Changes to a minibinder against glutaredoxin 3

The target is glutaredoxin 3 from a Planctomycetota bacterium: MTTKPKVTVYRTAYCPFCIQAVRFLRELGVEFEEVSLDDHPDRRAFTSSILPGHTTVPLVVVGDRPLGGLDDLHALHRRGALLSALSG

The starting minibinder is: SSAALRERARKVLYKNFPGYSNVIAELEDEDLEAMGKALEVLPEEEALAEMKRFLNYVAREKGIEINQ

Every structure and every effect on binding described here is a computational prediction, not a measurement.

The first variant, R53T+F54P, changes two neighbours in the binder's fourth helix. R53 rests on target F17, and F54 lies against target P16, F17 and Q20. The variant is predicted to behave as a severely compromised binder, and it cannot be placed reliably on the target. Proline probably disturbs the helix as well as removing the aromatic ring, though the two changes are not separated here.

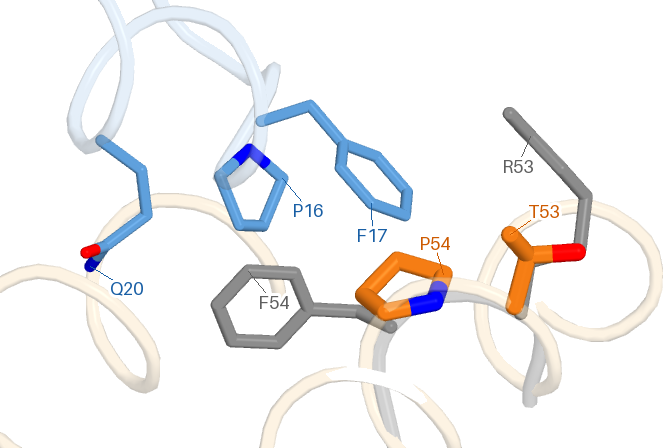
R53T+F54P laid onto the earlier design's pose, with old side chains gray, new ones orange and target P16, F17 and Q20 blue. Here and below, any dashes link polar atoms that lie close in one sampled model; some don't hold up in repeat predictions, and the text doesn't count them.

Y57L replaces the tyrosine one turn further along, which touches target F17, Q20 and L70. The predicted outcome is a large loss of affinity relative to the starting design, with no convincing bound arrangement. Leucine is hydrophobic and comfortable in a helix, so the position seems to need something more, perhaps the flat face or polar edge of the ring.

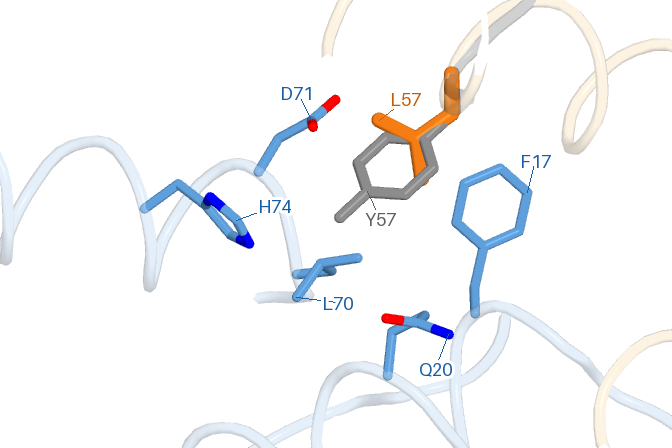
Y57L laid onto the earlier design's pose, with target F17, Q20, L70, D71 and H74.

K37F+L42W puts aromatics at two binder positions that pack against target Y14, one in the third helix and one in the loop after it. Applied to the starting design, the pair strongly disfavors predicted binding. The binder's placement becomes uncertain; two large rings may crowd Y14, but there are no dependable contacts to confirm that.

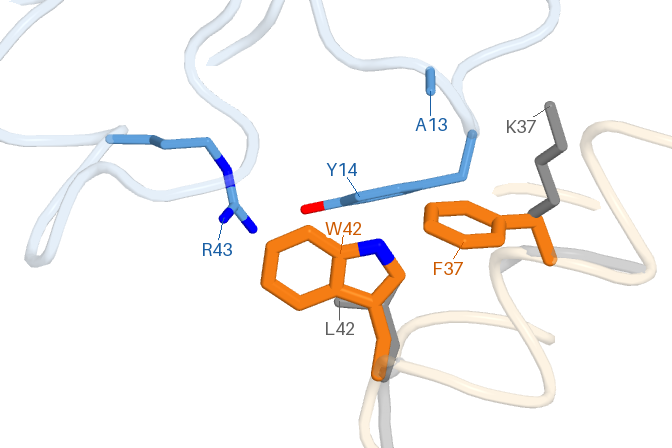
K37F+L42W laid onto the earlier design's pose, with target A13, Y14 and R43.

E50Q turns a fourth-helix glutamate that leans on target F17 into its amide. With this change, affinity is expected to increase, and the variant becomes the best design so far. Q50 now hydrogen bonds to the backbone of target Y14 and packs against P16. An amide can donate a hydrogen bond where a carboxylate can only accept one, and it is cheaper to take out of water, either of which could explain the gain.

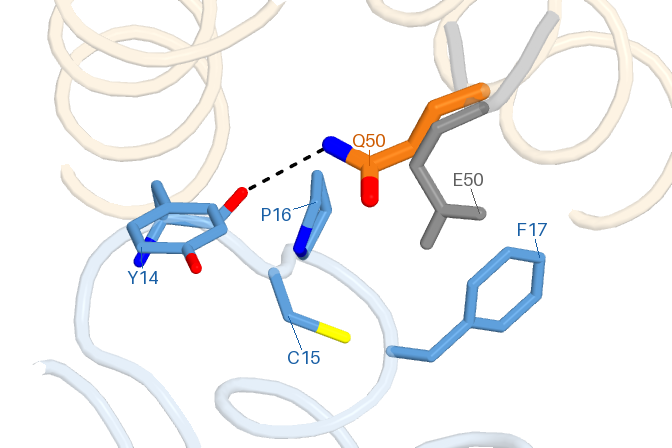
E50Q beside target Y14, C15, P16 and F17.

With Q50 carried forward, the next variant is E28F+Y57N. Binder E28, in a loop, forms a salt bridge with target R23, while Y57 touches target F17, Q20, L70 and now H74. As modelled, this binder falls far short of the best design so far and has no well-defined position on the target. It gives up a charge pair and a broadly packed ring together, and either loss could be responsible.

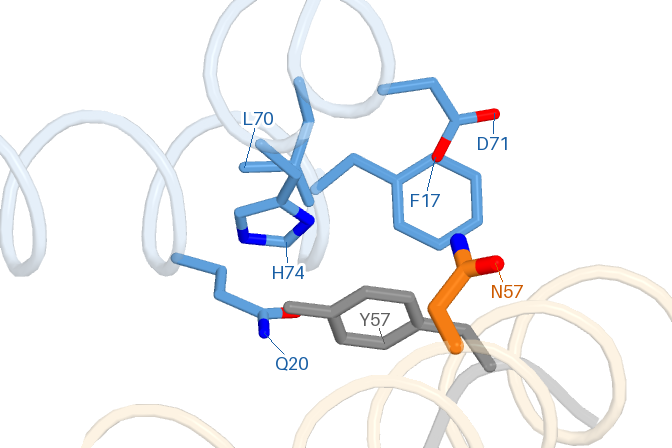
Y57N beside target F17, Q20, L70, D71 and H74.

A34V+V41I enlarges two residues of the binder's third helix. A34 sits against target Y14 and P16, and V41 against Y14. The variant comes out as a much weaker binder in the prediction, without a trustworthy complex to inspect. A branched valine may not fit where alanine lets the helix approach closely, although the isoleucine could also contribute.

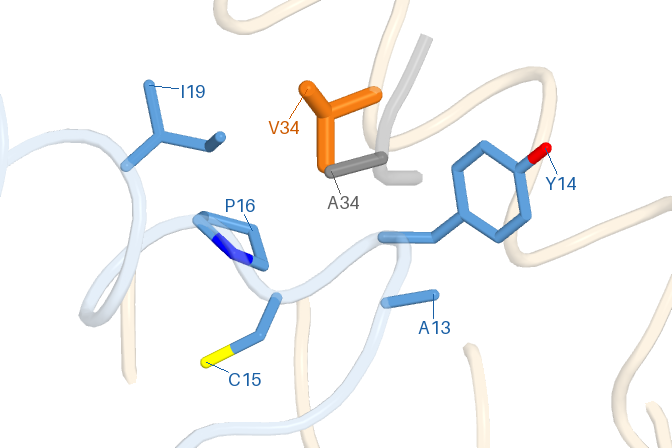
A34V beside target A13, Y14, C15, P16 and I19.

E30D+R53N shortens two binder side chains. E30, in the third helix, lies along target I19 and pairs with R23, while R53 touches target F17. The computed outcome is a steep drop in affinity, and the binding geometry is unresolved. Aspartate may be too short to serve both I19 and R23, and both new residues are poorer helix formers than those they replace.

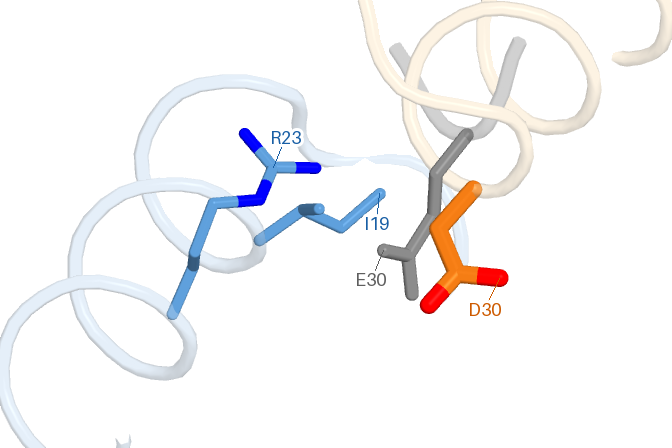
E30D beside target I19 and R23.

D31E+Y57W alters both contacting helices. Binder D31 hydrogen bonds to target Q20 and forms a salt bridge with R23, and Y57 covers target F17, Q20, L70 and H74. Applied to the best design so far, the pair strongly favors predicted binding, and both changes are carried forward. E31 keeps the polar contacts and also reaches target I19, while W57 keeps the packing and adds a hydrogen bond to target D71. The extra methylene and the indole NH are both plausible contributors, but neither is tested alone.

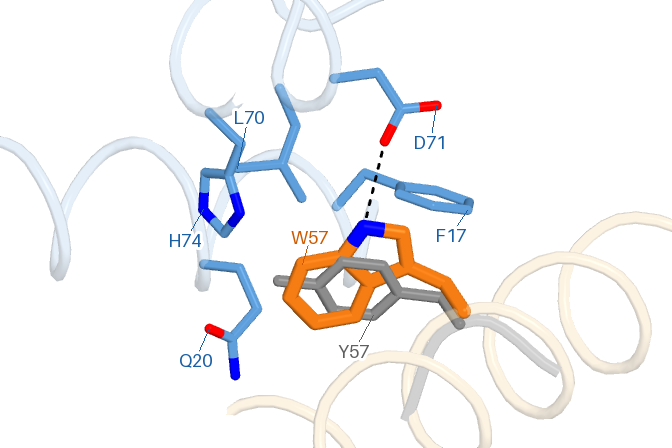
Y57W beside target F17, Q20, L70, D71 and H74.

R53Q removes the charge from the binder arginine lying on target F17. With this change, predicted affinity stays about where it is, and R53 is retained. Glutamine packs on F17 too, which suggests that the contact does not depend on a positive charge.

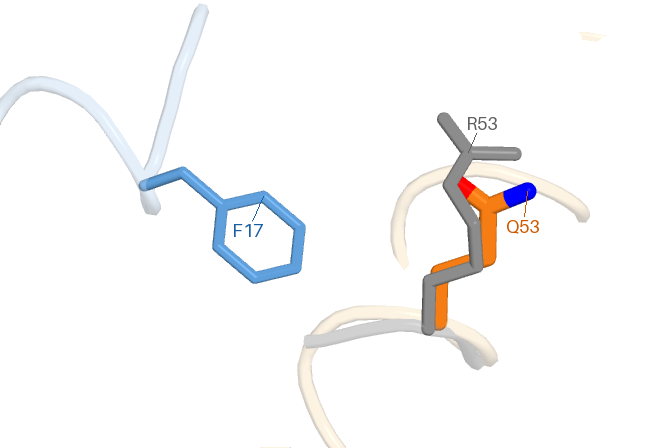
R53Q beside target F17.

R53A+W57H trims that same arginine along with the tryptophan, which packs on target F17, Q20, L70 and H74 and bonds to D71. In the prediction this binder outperforms the best design so far, and it takes its place. A53 still touches F17. H57 packs on F17 and hydrogen bonds to Q20, letting go of L70, D71 and H74, so those contacts appear dispensable. The gain could come from the new hydrogen bond, from alanine's strong preference for a helix, or from both.

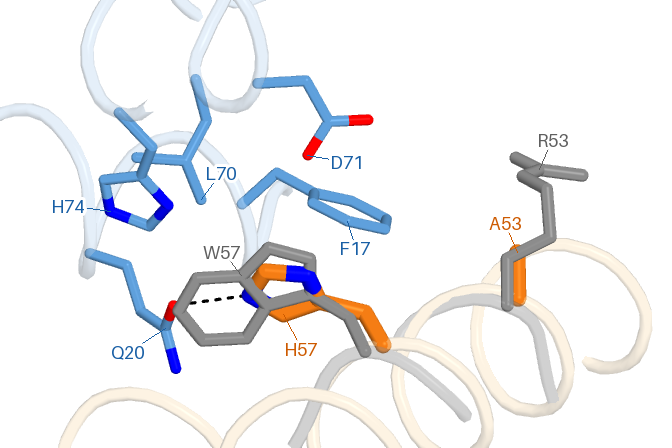
R53A+W57H beside target F17, Q20, L70, D71 and H74.

Q50Y replaces the binder glutamine that bonds to the backbone of target Y14 and touches P16. The variant is predicted to be a badly compromised binder. Y50 packs against target C15, P16 and F17, but the backbone hydrogen bond is gone. Elsewhere, binder A53 loses touch with target F17, and binder E28 gains a salt bridge with target R23. The likely reading is that the added contacts do not repay the loss of a well-placed amide.

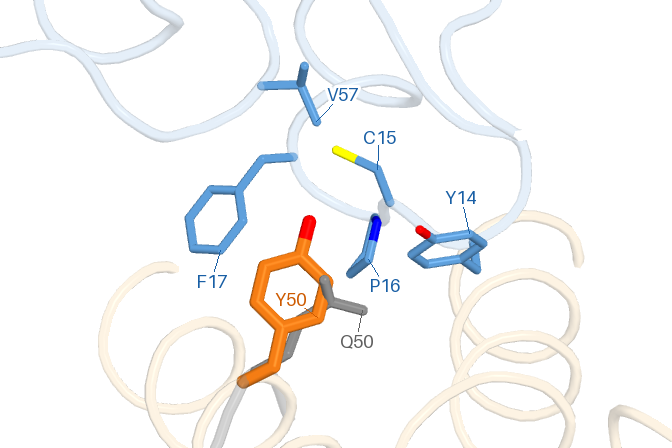
Q50Y beside target Y14, C15, P16 and F17.

R60K+E61Y lies toward the end of the binder's fourth helix, where R60 only grazes target D71 and E61 only grazes target H74. The predicted outcome is a loss of affinity. Y61 does settle against H74, while K60 makes no lasting contact with the target. These small differences at the rim do not clearly explain the result.

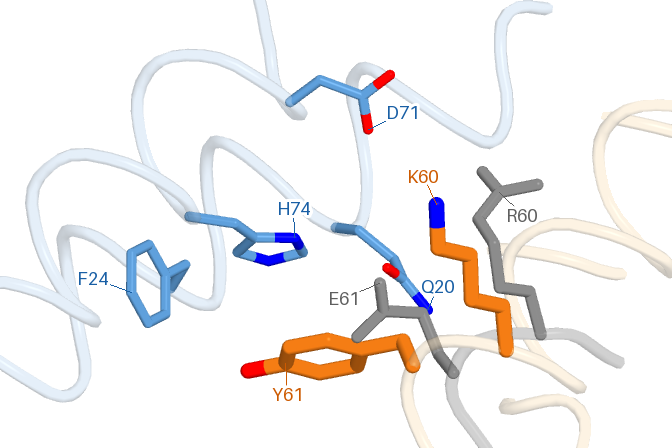
R60K+E61Y beside target Q20, F24, D71 and H74.

E31W+A34N returns to the third helix. Binder E31 engages target I19, Q20 and R23, and A34 is tucked against target Y14 and P16. Made on the best design so far, these changes heavily disfavor modelled binding and leave no credible docked structure. Tryptophan cannot supply the salt bridge, and asparagine brings a larger, polar group to a close contact, so either may be at fault.

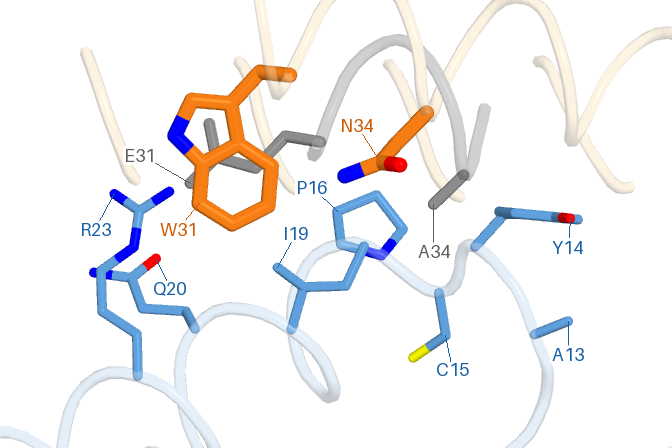
E31W+A34N beside target Y14, P16, I19, Q20 and R23.

K37R exchanges one basic residue for another where the binder's lysine runs along target A13 and Y14. Affinity is expected to stay put, and K37 is kept. Arginine touches the same residues, presumably because its aliphatic stem does the same job.

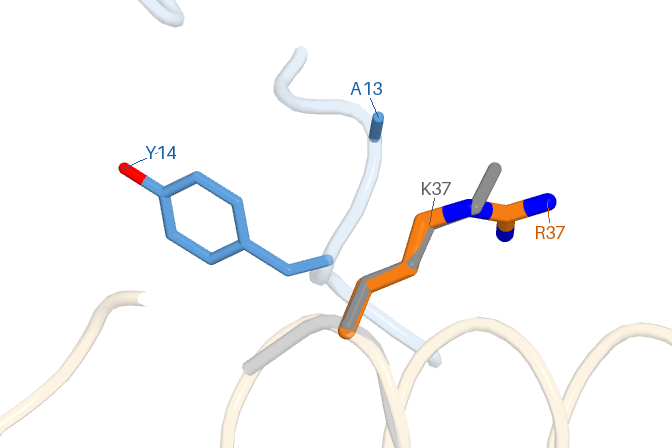
K37R beside target A13 and Y14.

E28A+F54Q changes the binder's loop glutamate, which now simply rests against target R23, and the phenylalanine on target P16, F17 and Q20. The resulting binder is computed to underperform the best design so far by a wide margin, and its position on the target is uncertain. A polar amide is probably a poor substitute for a ring against proline and phenylalanine, though E28A may share the blame.

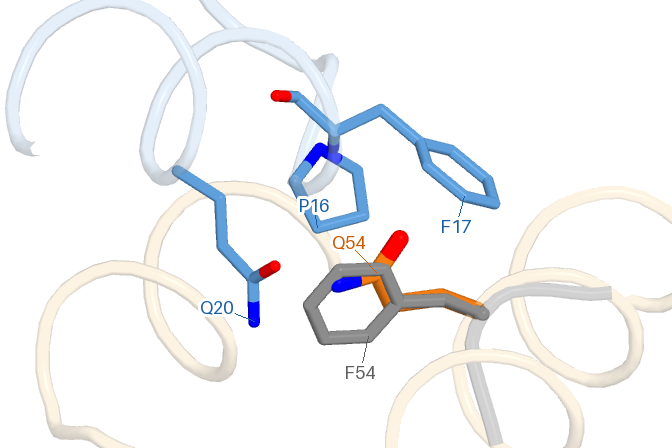
F54Q laid onto the earlier design's pose, with target P16, F17 and Q20.

F54L changes that phenylalanine alone, offering target P16, F17 and Q20 a smaller hydrophobic side chain. The variant behaves in the prediction as a far poorer binder, again with no reliable placement. Hydrophobicity alone seems insufficient here, and the size and flat shape of the ring probably matter.

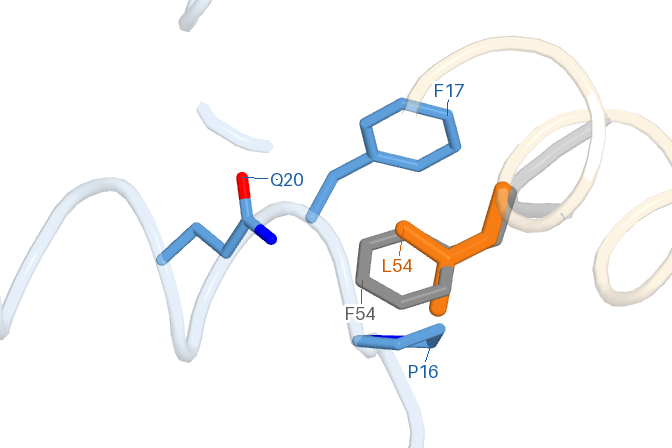
F54L laid onto the earlier design's pose, with target P16, F17 and Q20.

The best design overall carries D31E+E50Q+R53A+Y57H. It is predicted to bind far better than the starting design, with a confidently modelled interface, and its sequence is: SSAALRERARKVLYKNFPGYSNVIAELEDEELEAMGKALEVLPEEEALAQMKAFLNHVAREKGIEINQ

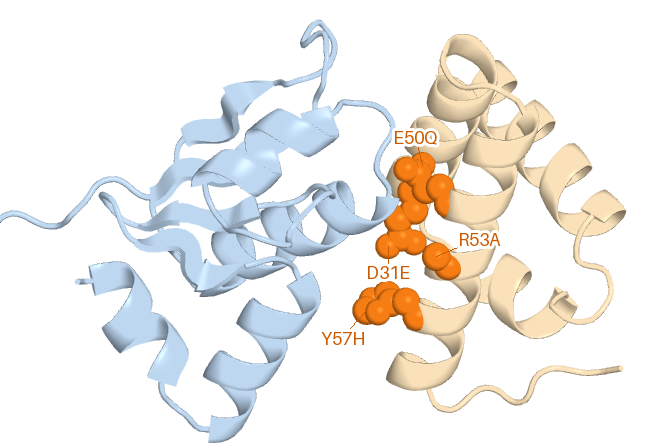
The final complex, with the target pale blue, the binder pale orange and the side chains that differ from the start as orange spheres.

The predictions favor a binder that lays two helices over target Y14, P16 and F17 and meets target R23 with acidic side chains. On the third helix, that means glutamates at 30 and 31, long enough to pack on target I19 while pairing with R23, with E31 also bonding to target Q20. A small A34 and M35 sit against target P16, and binder K37, A38, V41 and L42 gather around target Y14. Arginine serves about as well as lysine at 37.

On the fourth helix, the evidence from single changes favors glutamine at 50 for its hydrogen bond to the target backbone, phenylalanine at 54, and a ring at 57. Histidine bonded to target Q20 is the best-placed of those rings when accompanied by alanine at 53, a position that appears to need neither length nor charge.

The predictions argue most directly against leucine at 54 or 57 and tyrosine at 50. Less certainly, because the changes come in pairs, they also argue against added bulk around target Y14, shortening or removing the acids that face target R23, proline within the contacting helix, and R60K+E61Y at the rim. A larger footprint is not in itself rewarded: the favored design keeps its packing close around target P16 and F17 and places hydrogen bonds on either side.